# Mutating a minibinder against a Pseudomonas DUF7480 protein

The target is a DUF7480 domain-containing protein from an unclassified Pseudomonas.

Target sequence: MMNKPLVLAAVILVGGCHGGAHAPQAYRAQVAAENGQLCVTLPDTRPGEYLRSLNIEDATTPRQGRVLGYPWQPGQYQPAAAGQCLPLLGYGFEAGHRYNLAVTVAVPDAQAGNGIGSGRFFSASFTLQGQPGAWQVVGEGR

Starting binder sequence: DDEEKFQKKIEEMYEIAKKVAKYLKKNNPDEEELLKLKEKFEKKAFEEIIEEDEDEDEKQRLKLFFKFQLRFEYIQELKKQQ

Folding the sequences together gives this model.
């Protein structure tokens, strides 16, 4: 009892006193259906930013979500192009389900601790209706 | 000022996610218990950081950030045993 509660309390307390500025900036991704296809876009991008990760959670049937990786190797980076539909890496969406989605972009930097110089986080929540090839996106917030 | 305040909350969620991920790795829960523990830590982090009168869009951005950052940090912790 004491070990678990004490560790939890310390985690919460430390979370309130951080001066570190290493957290990514958090923005909204945009989600729409274009010609019946699900389209996720970023509202802006910066020079040197590449697609890093795609995280999808099915909020209707909660499970561990899926973390999908874009290629993260020199010569294979995928540019983060604002306004263009992102590759969704083969994720199987289901009609009538609510999803949480996050896209991370990053600037490669071999000198940084994890090989990533800076990063930005874009998220969205939405419900899909219809069927593959004829999706309708509802409940997407700005 | 509002954006600065929001970013500070993101920073707090980021640091909490790192700490919780380390705790989860040490506890080594099975899949069912992991989901229960994640839900409990999410509820506690939301309660501590998110103000009830905040804009619903901001609340969702904070919640989604924590959910995904915690999962990312936990996966990174698992990789350290390699």
């Amino acid at each position: 009892m004491m070990n678990k509660p004490l560790v939890l309390a310390a985690v919460i307390l430390v979370g309130g006193c951080h001066g570190g500025a290493h957290a990514p900036q958090a923005y909204r991704a945009q989600v729409a259906a274009e010609n019946g296809q699900l389209c996720v876009t970023l509202p802006d991008t910066r020079p040197g930013e590449y697609l890093r990760s795609l995280n999808i959670e099915d909020a209707t049937t909660p499970r561990q979500g899926r973390v999908l990786g874009y290629p993260w190797q020199p010569g294979q980076y995928q540019p983060a192009a604002a306004g263009q539909c992102l590759p969704l890496l083969g994720y199987g969406f289901e009609a009538g389900h609510r999803y949480n989605l996050a896209v991370t972009v990053a600037v490669p930097d071999a000198q940084a601790g994890n090989g990533i110089g800076s990063g930005r986080f874009f998220s969205a929540s939405f419900t899909l209706q219809g069927q593959p090839g004829a999706w309708q996106v509802v409940g997407e917030g700005r | 000022d509002d954006e600065e305040k929001f970013q500070k909350k993101i920073e707090e969620m980021y640091e909490i996610a790192k700490k919780v991920a380390k705790y989860l790795k040490k506890n080594n829960p099975d899949e069912e218990e992991l989901l229960k523990l994640k839900e409990k830590f999410e509820k506690k982090a939301f309660e501590e950081i998110i103000e009830e009168d905040e804009d619903e869009d901001e609340k969702q951005r904070l919640k989604l950030f924590f959910k995904f950052q915690l999962r990312f940090e936990y996966i990174q912790e698992l990789k350290k045993q390699q």

Every structure and binding outcome here comes from prediction, and none has been measured.

## Round 1: phenylalanine 41 to leucine

Phe41, in the binder's second helix, has no lasting contact with the target. What happens when it becomes leucine?

Result: Predicted binding is essentially unchanged. The binder shifts, but Leu41 finds no steady partner either. The starting design remains the parent sequence, on which the next mutation is made.

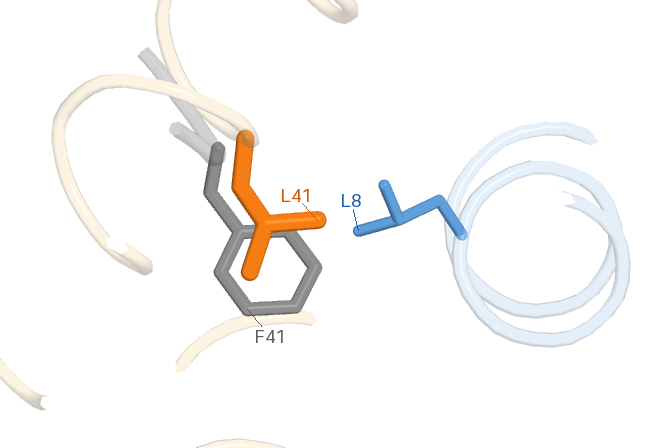
Phenylalanine 41 to leucine near target Leu8, with the old side chain gray, the new one orange and the target blue. In every panel, a dashed line is a polar contact in that particular model; the text counts only contacts that most of the models share.

## Round 2: isoleucine 10 to tyrosine, isoleucine 75 to valine

Binder Ile10, in the first helix, rests on target Ala26, and Ile75, in the third, on target Val67. What if the first grows and the second shrinks?

Result: The pair is predicted to diminish binding and is dropped. Both residues keep their partners in a shifted pose, so the contacts single out neither mutation.

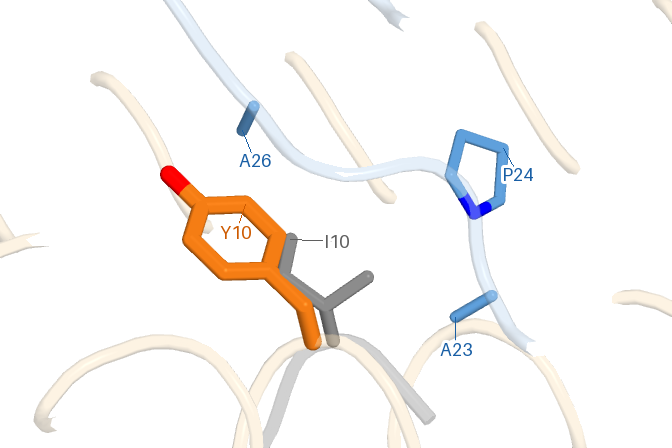
Isoleucine 10 to tyrosine, with target Ala23, Pro24 and Ala26.

## Round 3: leucine 64 to tyrosine

Leu64, in the binder's third helix, lies against target Asn100, Ser123 and Ala124. How does a larger, aromatic side chain fare?

Result: Tyrosine is predicted to diminish binding, so leucine stays. Tyr64 hydrogen-bonds to target Asn55, but binder Phe68 loses target Glu57 and Asn100, and binder Arg61 loses its backbone hydrogen bond to the target. The new ring probably competes with Phe68 for space.

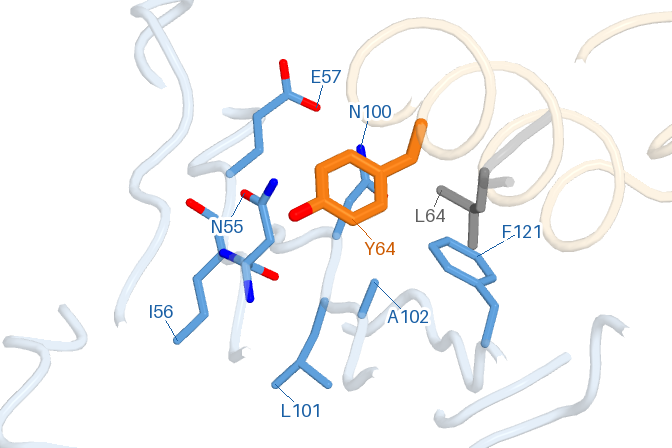
Leucine 64 to tyrosine, with target Asn55, Glu57 and Asn100.

## Round 4: glutamate 15 to threonine

Glu15, in the binder's first helix, has no regular target partner. Does its charge matter?

Result: Predicted binding holds level, and the parent sequence stands. Thr15 is similarly unengaged, which may explain the indifference.

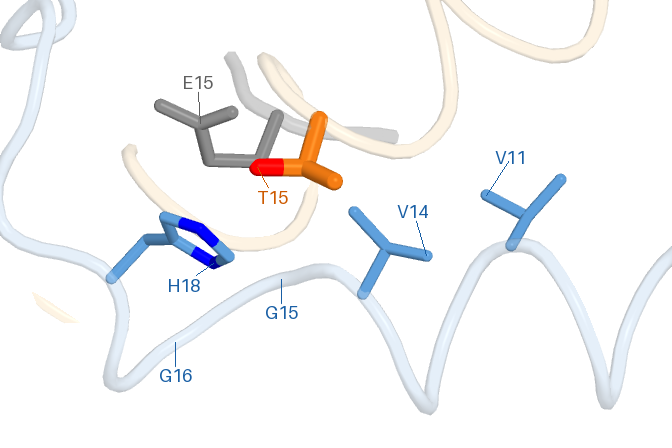
Glutamate 15 to threonine, with target Val11, Val14 and His18.

## Round 5: phenylalanine 65 to isoleucine

Phe65, in the binder's third helix, touches target Pro24 and Phe121. What follows when a branched hydrophobic side chain replaces the ring?

Result: The mutation is predicted to diminish binding and is discarded. Ile65 keeps Phe121 but loses Pro24, and the salt bridge from binder Asp57 to target Arg28 breaks as the pose moves. Isoleucine seems too short to span both partners.

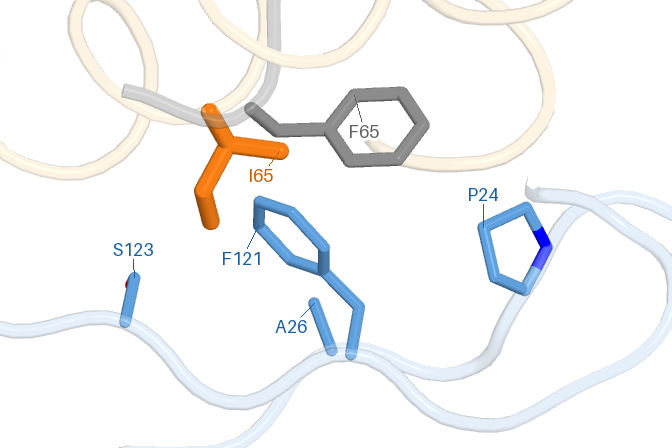
Phenylalanine 65 to isoleucine, with target Pro24 and Phe121.

## Round 6: phenylalanine 65 to leucine

Leucine branches farther from the backbone than isoleucine. How does it do in place of binder Phe65, against target Pro24 and Phe121?

Result: It too is predicted to diminish binding, and phenylalanine stays. Leu65 only grazes target Ala26 and Ser123, and the same salt bridge goes. Hydrophobicity alone apparently cannot replace a broad aromatic face here.

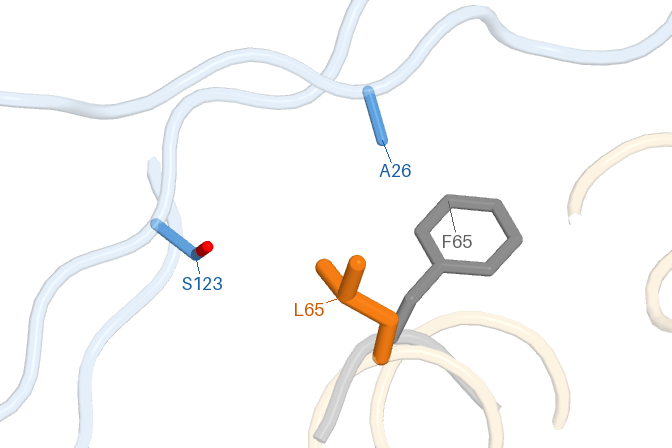
Phenylalanine 65 to leucine near target Ala26 and Ser123, with the old binder overlaid on the new pose.

## Round 7: lysine 19 to methionine

Lys19, in the binder's first helix, makes no persistent target contact. What does an uncharged chain of similar length do?

Result: Modelled binding is about the same, and the mutation is left behind. The pose moves without giving Met19 a steady partner.

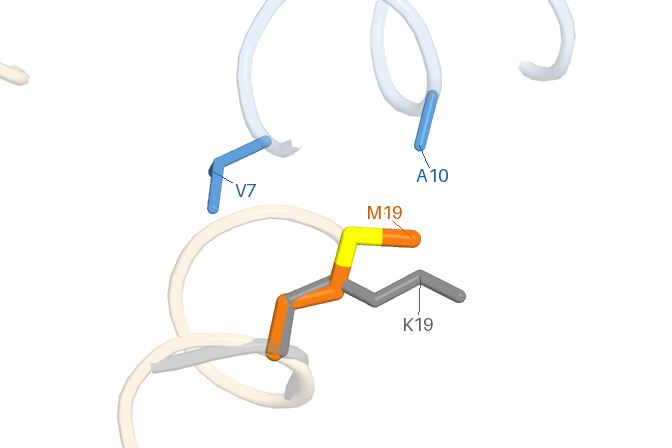
Lysine 19 to methionine near target Val7 and Ala10, with the old binder overlaid on the new pose.

## Round 8: leucine 35 to glutamate

Leu35, in the binder's second helix, just brushes target Arg63. What comes of making it acidic?

Result: Glutamate is predicted to boost binding and enters the parent sequence. In a shifted pose, Glu35 lies against target Gln64 and hydrogen-bonds to it. This polar loop probably suits a hydrogen-bond acceptor better than a hydrocarbon.

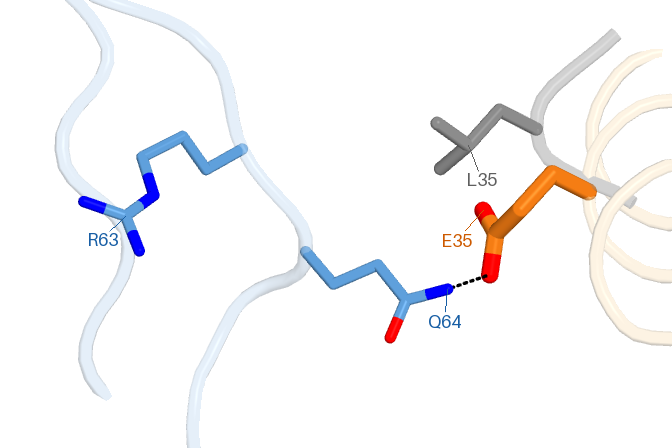
Leucine 35 to glutamate, with target Arg63 and Gln64.

## Round 9: lysine 18 to glycine, glutamate 35 to leucine

Binder Lys18, in the first helix, has no stable target contact, while Glu35 bonds to target Gln64. What if the first becomes glycine and the second reverts?

Result: Together they are predicted to diminish binding, and neither is kept. Gly18 has no partner, and Leu35 trades the hydrogen bond for contact with target Arg63. Round 8 suggests the reversion is costly, though glycine may also loosen its helix.

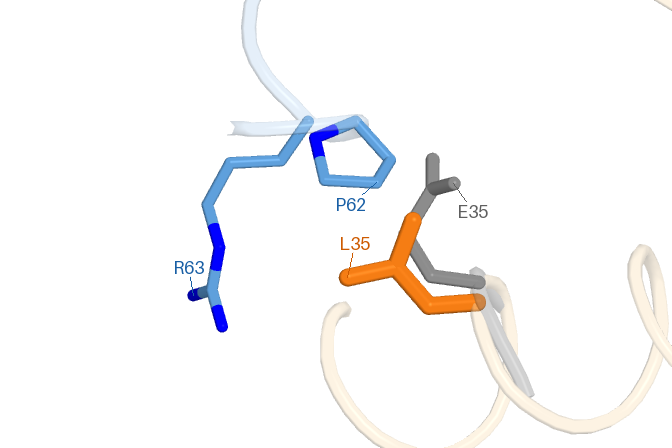
Glutamate 35 to leucine near target Pro62 and Arg63, with the old binder overlaid on the new pose.

## Round 10: arginine 61 to leucine

Arg61, in the binder's third helix, hydrogen-bonds to the backbone of target Ala26 but sits against target Arg28, another positive charge. How does giving up both bond and charge balance out?

Result: Leucine is predicted to diminish binding sharply and is rejected. Leu61 touches target Ala26 and Tyr27, but its side chain cannot donate a hydrogen bond. That bond likely outweighs any repulsion.

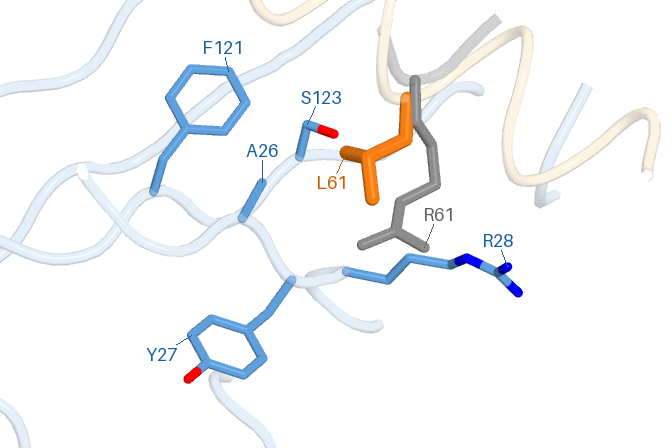
Arginine 61 to leucine, with target Ala26, Tyr27 and Arg28.

## Round 11: isoleucine 16 to aspartate, arginine 61 to glutamine

Binder Ile16, in the first helix, leans on target Ile12, while Arg61 holds target Ala26 and Arg28. What do two polar replacements bring?

Result: They are predicted to diminish binding, leaving the parent sequence in place. Asp16 meets target Val14, and Gln61 touches Arg28 without making the backbone bond. That missing bond, a charge beside a hydrophobic stretch, or both could be responsible.

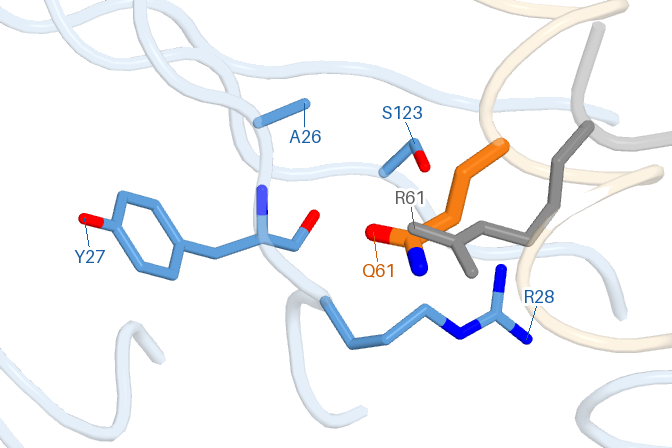
Arginine 61 to glutamine, with target Ala26 and Arg28.

## Round 12: phenylalanine 68 to isoleucine

Phe68, in the binder's third helix, covers target strand residues Asn55, Glu57, Asn100, Leu101, Ala102 and Phe121. What happens without its ring?

Result: Binding is predicted to stay about level, and Phe68 is retained. Ile68 reaches only Asn55 and Phe121. New hydrogen bonds in the shifted pose, including one from binder Gln60 to target Asn100, may compensate.

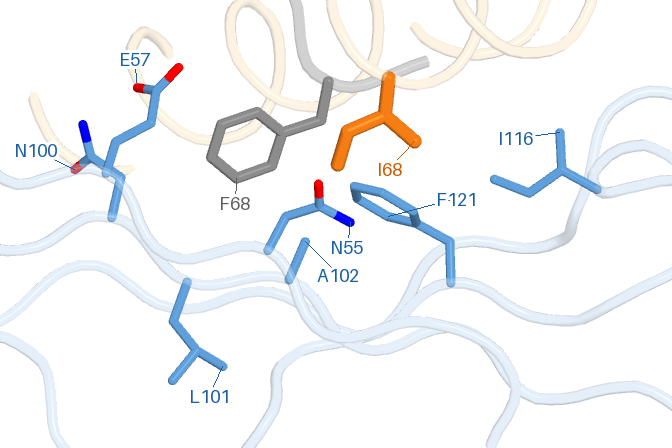
Phenylalanine 68 to isoleucine, with target Asn55, Asn100 and Phe121.

## Round 13: glutamate 33 to isoleucine

Glu33, in the binder's second helix, lacks a consistent target partner. Does a hydrophobic residue change anything?

Result: No clear change in binding is predicted, so the parent sequence carries on. Ile33 also stays out of the interface.

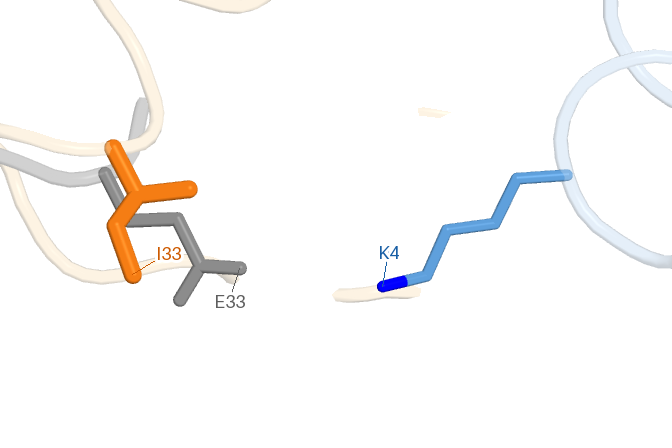
Glutamate 33 to isoleucine, with target Lys4.

## Round 14: phenylalanine 72 to asparagine, glutamine 76 to glutamate

In the binder's third helix, Phe72 skims target Arg52 and Ser53, and Gln76 scarcely reaches Arg52. How do a small amide and an acid compare?

Result: The pair is predicted to boost binding, and both join the parent sequence. Asn72 hydrogen-bonds to target Asn55, while Glu76 forms a salt bridge with Arg52 and touches target Ile116. Turning glancing contacts into matched polar ones plausibly helps, though neither mutation is tested alone.

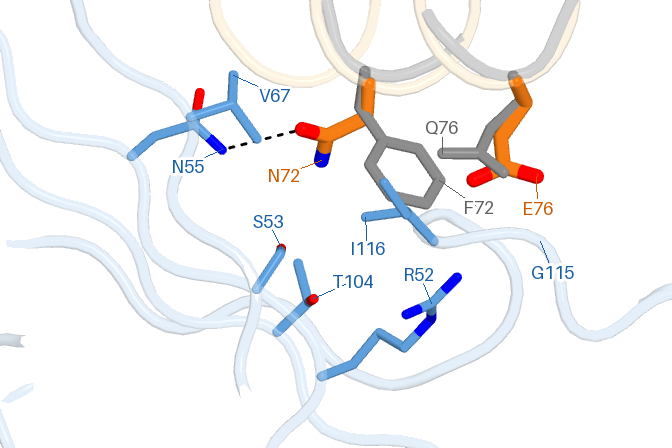
Phenylalanine 72 to asparagine and glutamine 76 to glutamate, with target Arg52, Asn55 and Ile116.

## Round 15: lysine 79 to glutamine

Lys79, late in the binder's third helix, sits near the like charge of target Arg52. What does neutralizing it do?

Result: Predicted binding hardly moves, and lysine stays. Gln79 has no steady partner, and binder Glu76 loses target Ile116. The repulsion may be mild, or that loss may offset its removal.

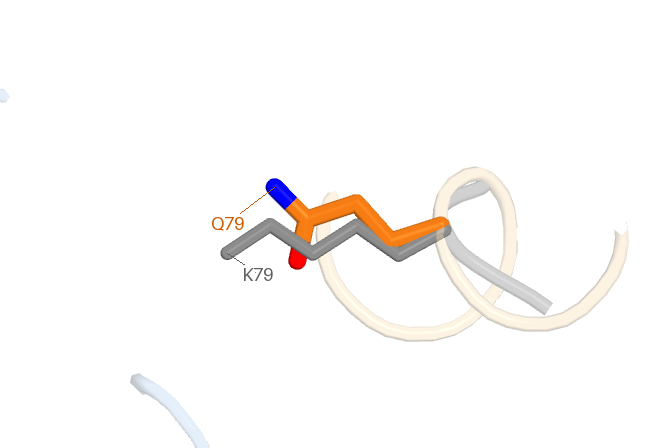
Lysine 79 to glutamine, with the old binder overlaid on the new pose and no target residue near enough to draw.

## Round 16: phenylalanine 65 to tyrosine

Binder Phe65 still spans target Pro24 and Phe121. What is the effect of adding a hydroxyl to its ring?

Result: Tyrosine is predicted to boost binding and is carried forward. Tyr65 keeps both partners, adds target Ala26 and hydrogen-bonds to the Pro24 backbone. Unlike isoleucine and leucine, it seems to preserve the aromatic fit while adding a polar anchor.

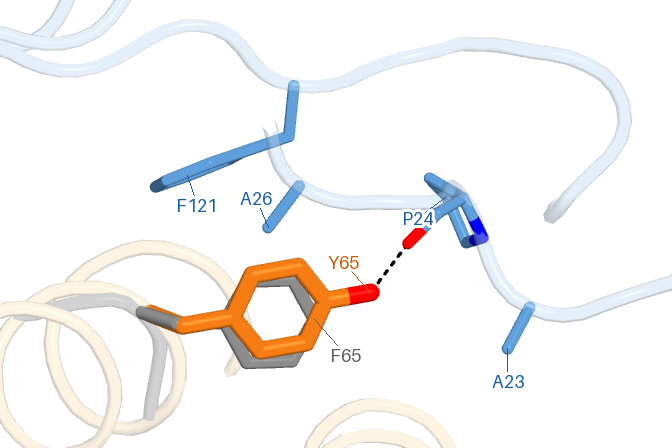
Phenylalanine 65 to tyrosine near target Pro24, Ala26 and Phe121, with the old binder overlaid on the new pose.

## Round 17: tyrosine 14 to isoleucine, glutamate 33 to glutamine

Tyr14, in the binder's first helix, nestles against target loop residues Ala23, Pro24 and Gly117, while binder Glu33 remains unengaged. What happens when both change?

Result: The combination is predicted to diminish binding greatly and is dropped. Neither new residue holds the target, and binder Gln7 and Glu11 also lose packing. Since position 33 tolerates isoleucine in round 13, the lost ring is the likelier cause, although it is not isolated.

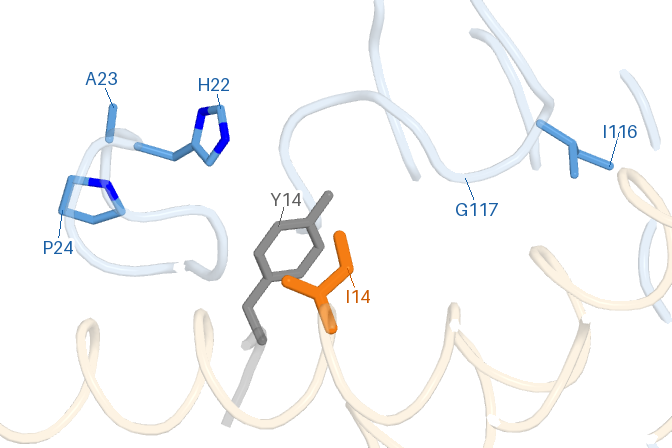
Tyrosine 14 to isoleucine, with target Ala23, Pro24 and Gly117.

## The resulting design

The best design comes from round 16 and combines leucine 35 to glutamate, phenylalanine 65 to tyrosine, phenylalanine 72 to asparagine and glutamine 76 to glutamate. Together these are predicted to boost binding greatly over the start, with a confidently modelled interface.

Final sequence: DDEEKFQKKIEEMYEIAKKVAKYLKKNNPDEEELEKLKEKFEKKAFEEIIEEDEDEDEKQRLKLYFKFQLRNEYIEELKKQQ

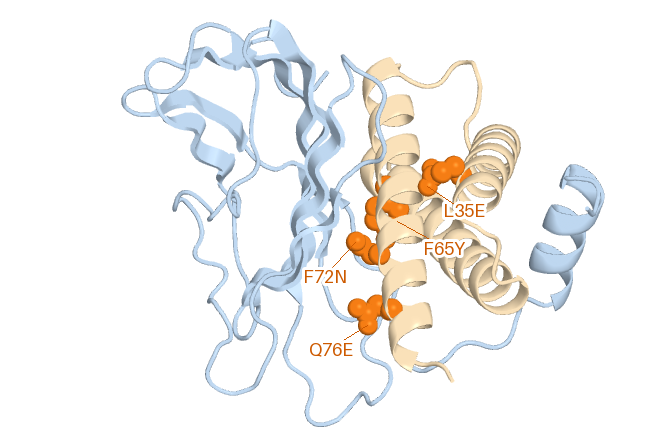
The final complex, with the target pale blue, the binder pale orange and the mutated side chains as orange spheres.

## What this target wants from a binder

The predictions favor a binder that grips the target from Ala23 to Arg28 with rings and hydrogen bonds to the backbone. On the binder, that means tyrosine at 65, arginine at 61 despite the nearby like charge, and probably tyrosine at 14. Around this core they favor polar matches: binder Glu35 for target Gln64, and binder Asn72 and Glu76, taken together, for target Asn55 and Arg52.

They disfavor aliphatic replacements at binder positions 61 and 65, and tyrosine in place of Leu64. Position 68 covers much of the target's sheet yet accepts either phenylalanine or isoleucine. The single mutations tried at 15, 19, 33, 41 and 79 create no steady contact of their own and bring no predicted gain.